Tuning a minibinder against an ArsR family regulator

The target is a DNA-binding transcriptional regulator of the ArsR family, from Rhizobiaceae.

Target sequence: MQALLVDPHAVIQASNLLAVMANQKRLHILDVLRQHETSVGSLAIQVGLSPSALSQHLGKLRGARLVTTRREAQTIFYFCKSPRVRFLLKALYEIYGIEDFPQESSLLEAETVQMDLVALATTRE

Starting binder: SEDEIWAFLMSEEGRRLFIRGFREAEEEIRRSGAPPDPDDAEEVDPGSIFGRNPNMSRIINAAFDKQLVAAAEVAAAAQ

Backbone model:
Amino acid sequence: MQALLVDPHAVIQASNLLAVMANQKRLHILDVLRQHETSVGSLAIQVGLSPSALSQHLGKLRGARLVTTRREAQTIFYFCKSPRVRFLLKALYEIYGIEDFPQESSLLEAETVQMDLVALATTRE
Amino acid sequence: SEDEIWAFLMSEEGRRLFIRGFREAEEEIRRSGAPPDPDDAEEVDPGSIFGRNPNMSRIINAAFDKQLVAAAEVAAAAQ
């Protein structure tokens, strides 16, 4: 741990990810996406951004691997499963005294079940 | 690795440092009288926690810097 905390490359990588999250618009987007998968159109309405502005923010979030996409028919849904994002948002909720932090255990549970199903379906050596 | 840095940042100690640093940075910026950050001021939404502070990005970055400094000091003291 100590050697890695002195490693300037790892510190720079952490700082870059923090900079992507340290924006009120992107934090709002992430808060929506961590609760539910959301289409781009619905997301723009919920966060009050033009489609152009939202697209720019989503590009930064994708580049930082903070959001994931899933295609269903002609619609692309965004979602966020990042525990780093959950940490930041939970801390912000505490700072502002907001009691209700929507369940992320159901999201983690879904990931666990999906992992189990993949393991059962996968023939491994 | 970056994962180990994040493990400290997301620890209970790291969370407490972030919250403390956030409140300190918020107060420092408020006292300074600095104009709103253009990146935050574009979309102020008073009904949302993300739009209540026109200096949100500045404050969050300052809070994270305090966390990273504290992490480095803990690593150095353990030597």
């Amino acid at each position: 741990m100590q050697a890695l905390l002195v490693d300037p490359h790892a510190v720079i990588q952490a700082s870059n990810l923090l900079a992507v999250m340290a924006n009120q618009k992107r934090l709002h987007i992430l808060d929506v996406l961590r609760q539910h998968e959301t289409s781009v159109g619905s997301l723009a309405i919920q966060v009050g951004l033009s489609p152009s502005a939202l697209s720019q923010h989503l590009g930064k979030l994708r580049g930082a691997r903070l959001v994931t996409t899933r295609r269903e028919a002609q619609t692309i849904f965004y979602f966020c499963k990042s525990p780093r994002v959950r940490f930041l948002l939970k801390a912000l909720y505490e700072i502002y005294g907001i009691e209700d932090f929507p369940q992320e255990s159901s999201l983690l549970e879904a990931e666990t079940v999906q992992m189990d199903l993949v393991a059962l379906a996968t023939t491994r050596e | 690795s970056e994962d180990e840095i994040w493990a400290f940042l997301m620890s209970e100690e790291g969370r407490r440092l972030f919250i403390r640093g956030f409140r300190e940075a918020e107060e420092e910026i408020r006292r300074s009288g600095a104009p709103p950050d253009p990146d935050d001021a574009e979309e102020v939404d008073p009904g949302s926690i993300f739009g209540r502070n026109p200096n949100m990005s500045r404050i969050i970055n300052a809070a994270f810097d305090k966390q990273l400094v504290a992490a480095a000091e803990v690593a150095a003291a353990a030597q």

All structures and effects on binding here come from computation, not from experiment.

1. True or false: compared with the starting design, p.Phe50Trp/p.Ser57Lys changes binding very little? False; predicted binding improves, and this becomes the current lead. In the binder's loop, the larger Trp50 leaves target Gln24, keeps Leu27, His28, Asp31 and Leu89, and adds Leu92 and Tyr93. On helix 3, Lys57 rests against target Ala22, which serine only grazed. The whole binder also shifts, so neither substitution can claim the gain alone.

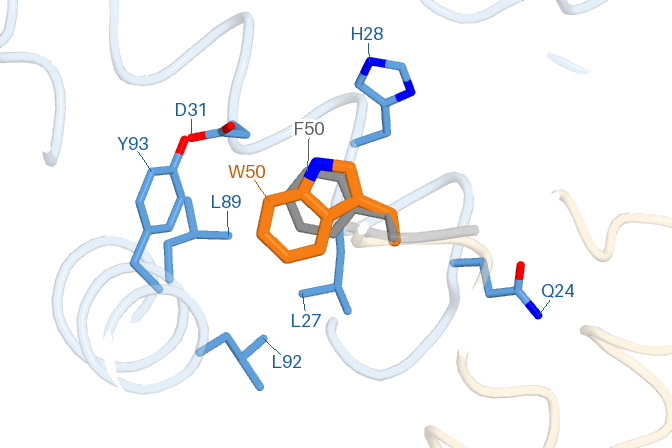
Binder p.Phe50Trp, with the old side chain in gray, the new one in orange, and target residues including Leu27, His28, Leu92 and Tyr93 in blue. Here and below, any dashes link polar atoms that lie close in one sampled model; a bond that most other predictions lack is treated as absent in the text.

2. Does p.Glu4Asp/p.Glu26Leu/p.Phe64Ile retain less affinity than the current lead? Yes, it is predicted to retain far less. On binder helix 3, Phe64 spans target Val11, Ala14, Ser15 and Leu18, whereas isoleucine reaches only Leu18. The other two positions have little or no target contact, which makes the loss of the broad ring the likeliest cause.

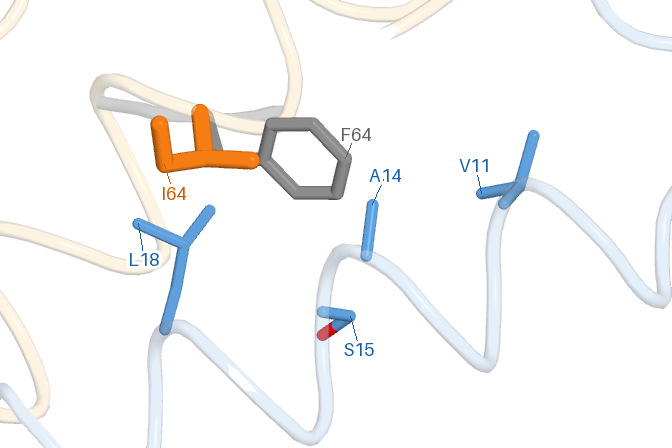
Binder p.Phe64Ile beside target Val11, Ala14, Ser15 and Leu18.

3. Any binding penalty from p.Asp40Asn/p.Glu43Asp/p.Trp50Phe/p.Asn61Leu? None; it brings a predicted bonus, and all four carry forward. Binder Leu61 lays a nonpolar side chain against target Leu18 and Ala19, where asparagine offered little. In the loop, Asp43 adds a hydrogen bond to target Asn23, and Asn40 adds one from its backbone to target Gln24. The restored Phe50 keeps all of tryptophan's partners, so reaching them does not require the bigger ring.

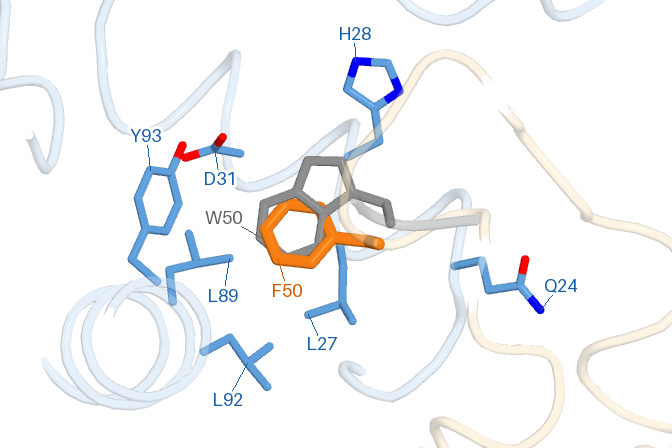
Binder p.Trp50Phe among target Leu27, His28, Asp31, Leu89, Leu92 and Tyr93.

4. What is the verdict on p.Arg15Gln/p.Ile49Leu/p.Lys57Glu/p.Ala71Ile: tighter, looser or the same? Looser, by prediction. Binder position 15, on helix 2, gives up its salt bridge to target Glu94. The differently branched Leu49 in the loop loses target Tyr96, and binder Glu57 loses target Ala19. New contacts from Ile71 to target Met1 and Leu5 do not compensate, though no single loss can be blamed.

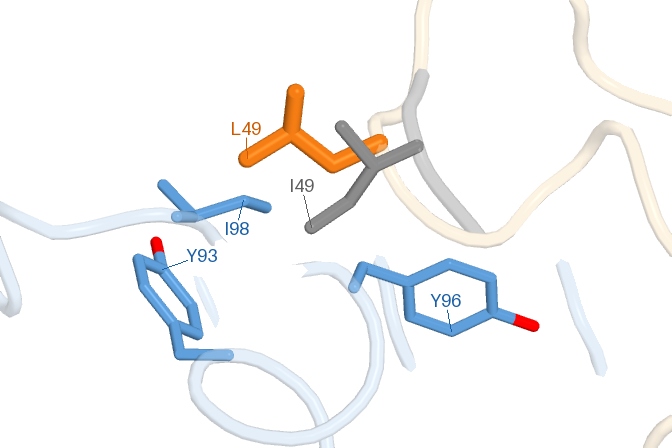
Binder p.Ile49Leu near target Tyr93, Tyr96 and Ile98.

5. True or false: p.Lys57Ser/p.Leu61Asn strengthens binding? False; modelled binding gets weaker. Both helix 3 positions revert to their starting residues. Ser57 trades contact with target Ala19 and Ala22 for a hydrogen bond to the backbone of target Gln24, while Asn61 only skims the surface that leucine covered. The target's Leu18 and Ala19 patch probably prefers a nonpolar partner.

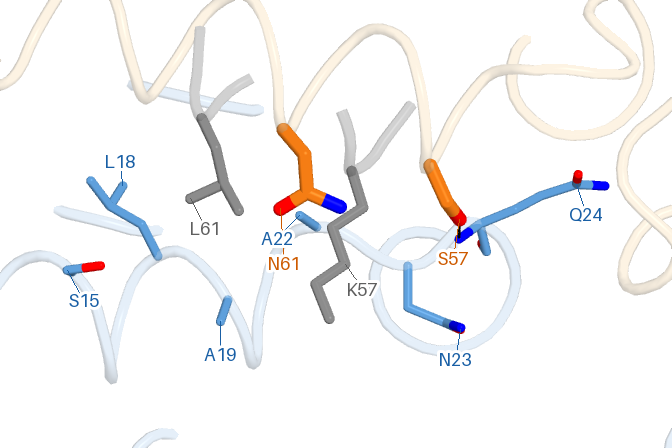
Binder p.Lys57Ser/p.Leu61Asn facing target Leu18, Ala19, Ala22 and Gln24.

6. Weaker or stronger: the binder with p.Asp39Glu/p.Val44Glu/p.Gln67Phe? Stronger in the prediction, and it takes over as the current lead. In the binder's loop, Asp39 merely brushed target Asn23, but glutamate, one carbon longer, forms a salt bridge with target Arg26. Binder Glu44 hardly meets target Lys25, and Phe67 has no lasting contact. The new charge pair is a plausible contributor, though this round does not isolate it.

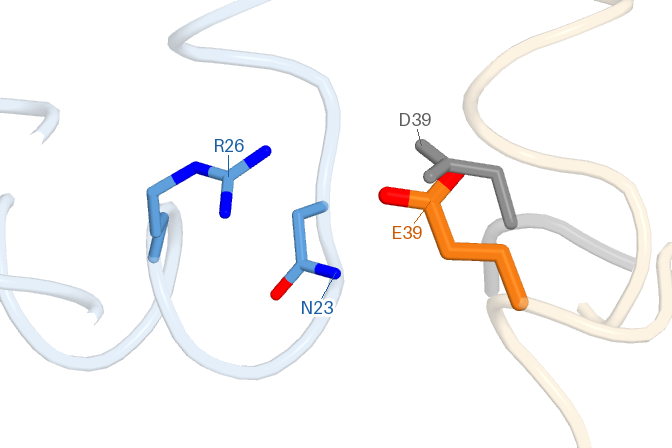
Binder p.Asp39Glu with target Asn23 and Arg26.

7. True or false: p.Asp43Glu/p.Lys57Ser makes little difference to the current lead's binding? True, as computed, and the lead stays. Binder Glu43 loses the hydrogen bond to target Asn23 but remains against Lys25, while Ser57 still meets target Ala22. Neither that bond nor the long lysine side chain appears essential.

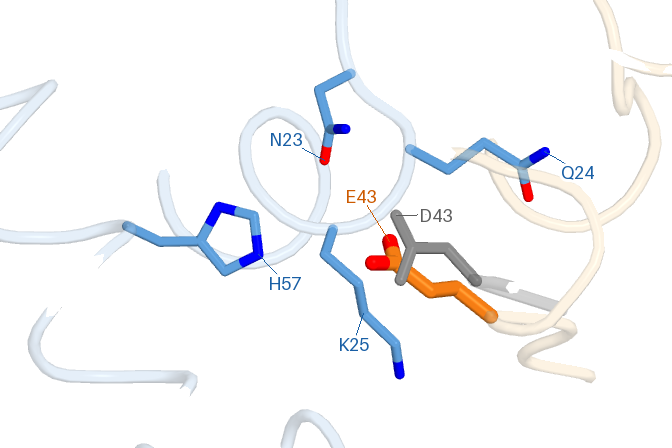
Binder p.Asp43Glu near target Asn23, Gln24, Lys25 and His57.

8. Does p.Pro36Ser/p.Lys57Ser/p.Ile60Leu/p.Gln79Gly hold less affinity than the current lead? Yes, it is expected to hold less. On binder helix 3, Ile60 touches target Leu18, Ala22 and Leu88, and leucine keeps only Ala22. Binder Trp6 and Phe18 also lose some packing, while positions 36 and 79 have little or no target contact. The cost may come from this wider loosening, which cannot be pinned on one substitution.

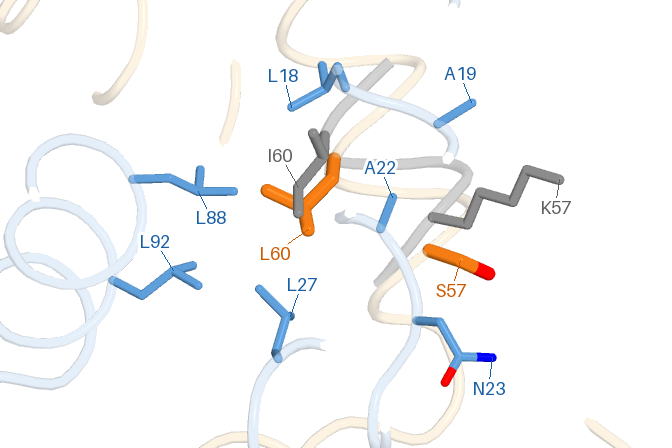
Binder p.Ile60Leu/p.Lys57Ser with target residues including Leu18, Ala22 and Leu88.

9. Is there a binding penalty for p.Trp6Phe/p.Met56Phe/p.Lys57Ile/p.Ile60Leu? Yes, a large predicted one. On binder helix 1, Phe6 keeps tryptophan's target partners: Ala14, Leu17, Leu18, Met21 and Arg84. Binder Phe56 and Ile57 gain neighbors, while Leu60 again loses target Leu18 and Leu88. The contacts do not explain so steep a fall, though a smaller ring at position 6 may fill the same site less snugly.

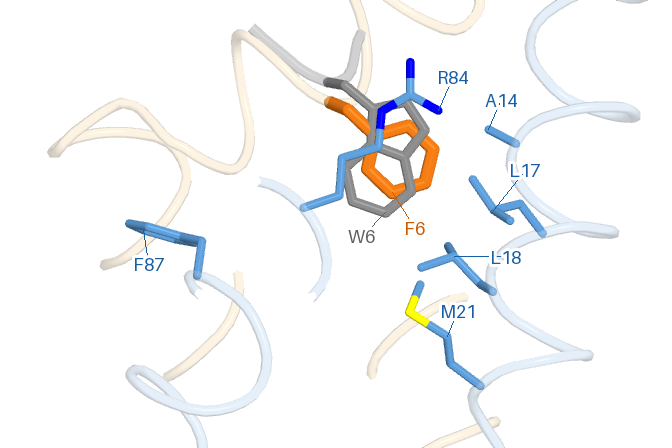
Binder p.Trp6Phe among target Ala14, Leu17, Leu18, Met21 and Arg84.

10. Tighter, looser or the same with p.Leu9His/p.Arg23His/p.Asp43Asn/p.Ala75Val? Much looser, the prediction says. On binder helix 1, Leu9 lies against target Phe87, which the more polar histidine scarcely reaches. Binder Asn43 drops the bond to target Asn23, but that loss was tolerated in round 7. Binder position 23 stays peripheral and Val75 adds target Gln2, so suspicion falls mainly on the lost hydrophobic contact at position 9.

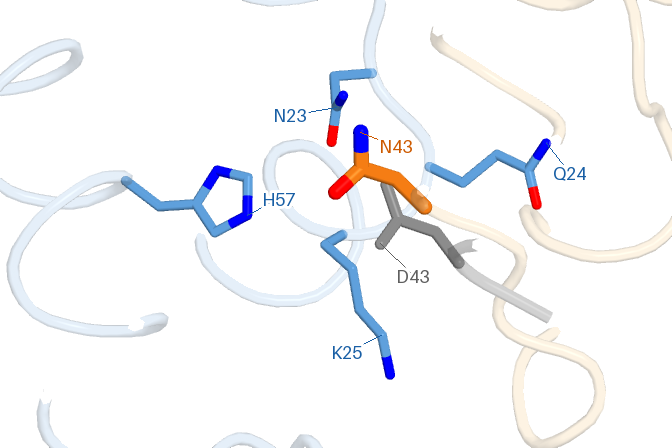
Binder p.Asp43Asn beside target Asn23, Gln24, Lys25 and His57.

11. True or false: p.Glu39Asp/p.Asn40Asp/p.Ile60Leu/p.Val74Ile strengthens binding? False; predicted binding is essentially unchanged, and nothing is carried forward. The salt bridge to target Arg26 disappears, binder Leu60 sheds the same contacts as before, and Ile74 stays clear of the target. Meanwhile, the binder's loop gains hydrogen bonds to target Asn23 and Gln24. Either these compensate, or the lost contacts matter only modestly.

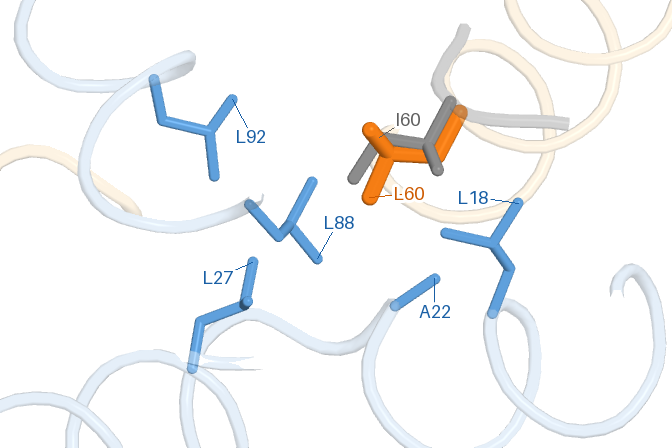
Binder p.Ile60Leu among target Leu18, Ala22, Leu27, Leu88 and Leu92.

12. Is the binder weaker or stronger with p.Glu2Arg/p.Arg15Tyr/p.Phe18Met/p.Ile60Gln? Far weaker, as modelled. Reversing the charge at binder position 2 removes a salt bridge to target Arg84. On helix 2, Met18 all but abandons the target's Phe87, Leu88 and Ala91, and the polar Gln60 on helix 3 keeps only target Ala22. Binder Tyr15 swaps the salt bridge with target Glu94 for a hydrogen bond and extra packing. Several losses probably add up here.

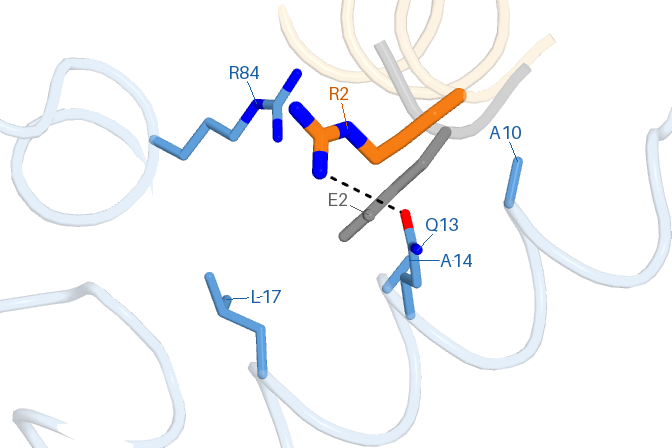
Binder p.Glu2Arg near target Ala10, Gln13, Ala14 and Arg84.

13. True or false: p.Phe8Ser/p.Lys57Leu/p.Leu61Met leaves binding much as it is? True, by prediction, so the current lead stands. Binder Leu57 covers target Ala19 and Ala22, and Met61 covers target Leu18 and Ala19, keeping that patch nonpolar. On helix 1, the small Ser8 gives up packing against target Met1 and Leu4. These changes may cancel, or each may be minor.

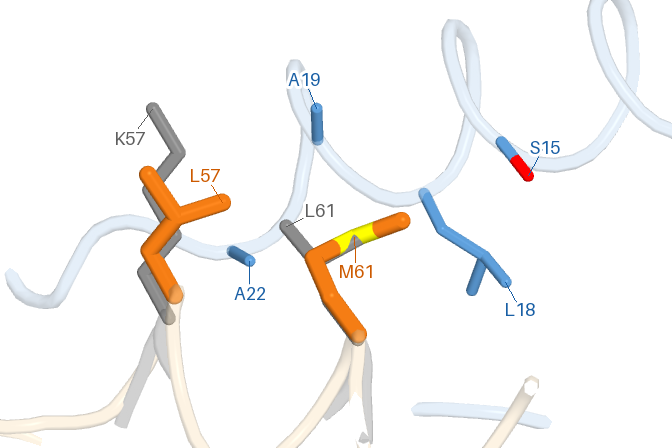
Binder p.Leu61Met/p.Lys57Leu facing target Ser15, Leu18, Ala19 and Ala22.

14. Does p.Phe8Asn/p.Arg15Gly/p.Leu68Phe retain less affinity than the current lead? No, its computed affinity is about the same, and the lead is kept. Binder Gly15 cannot form the salt bridge to target Glu94, and Asn8 keeps only target Met1. On helix 3, the larger Phe68 adds target Leu4 alongside Val11. The salt bridge looks dispensable, at least with this extra packing.

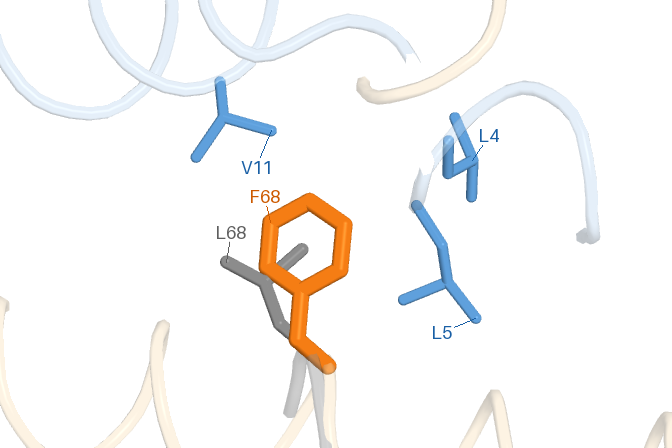
Binder p.Leu68Phe beside target Leu4, Leu5 and Val11.

15. Any cost to binding from p.Trp6Tyr/p.Ile19Lys/p.Phe64Met? Yes, a heavy predicted cost. Binder Tyr6 holds none of tryptophan's contacts steadily, perhaps because its hydroxyl suits the largely nonpolar site poorly. Met64 keeps only target Leu18, echoing round 2. On helix 2, Lys19 gains a salt bridge to target Glu94 but loses Ala91. The two ring replacements are the likeliest causes.

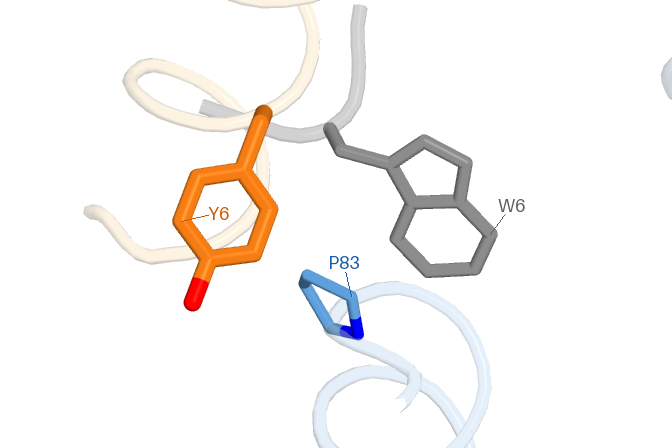
Binder p.Trp6Tyr with target Pro83, the old binder overlaid on the new pose.

16. What is the call on p.Asp45Ser/p.Ala71Ser: tighter, looser or the same? The same, as predicted, and neither substitution is kept. In the binder's loop, Ser45 loses aspartate's salt bridge to target Lys25 and hydrogen bond to His28, and simply leans on that histidine. Position 71 remains marginal. New loop hydrogen bonds to target Gln24 may make up the difference.

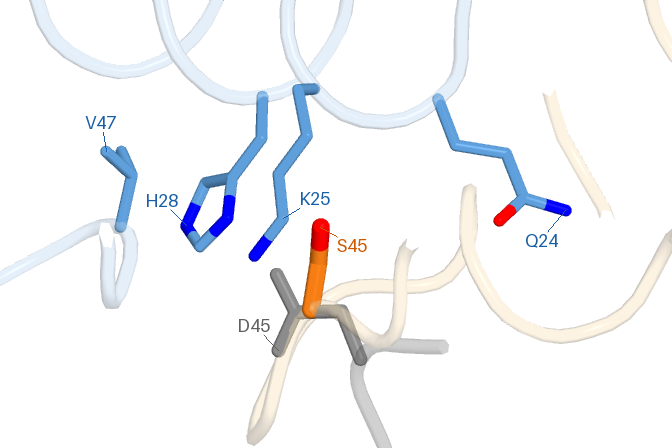
Binder p.Asp45Ser near target Gln24, Lys25, His28 and Val47.

The best design is the one from round 6, predicted to bind far better than the start. It carries p.Asp39Glu/p.Asp40Asn/p.Glu43Asp/p.Val44Glu/p.Ser57Lys/p.Asn61Leu/p.Gln67Phe.

Final binder: SEDEIWAFLMSEEGRRLFIRGFREAEEEIRRSGAPPDPENAEDEDPGSIFGRNPNMKRIILAAFDKFLVAAAEVAAAAQ

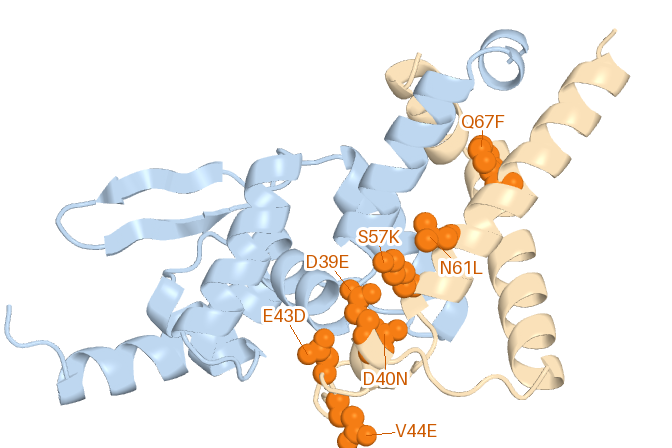
The final complex, with the target in pale blue, the binder in pale orange, and side chains that differ from the start as orange spheres.

What does this target want? The predictions favor broad hydrophobic cover of its helices. That means binder Trp6 against target Leu17, Leu18 and Met21, binder Phe64 across target Ala14, Ser15 and Leu18, and binder Leu9 and Phe18 around target Phe87. Every variant that replaces one of these four fares far worse, although always in company with other substitutions. The best design also has a ring at binder position 50, where phenylalanine suffices, and a nonpolar residue at 61, where methionine seems to serve as well as leucine. Isoleucine at 49 and 60 reaches more of the target than leucine does, though one variant tolerates Leu60.

Around that core, the favored design sets acidic binder residues opposite basic ones: Glu2 and Asp3 by target Arg84, and an acidic loop by target Lys25 and Arg26. Individual polar contacts from binder positions 15, 39, 43 and 45 look negotiable, as does the side chain at 57. The predictions argue against shrinking the core rings or making the core more polar, and against counting on an added contact at the rim to repay such a loss.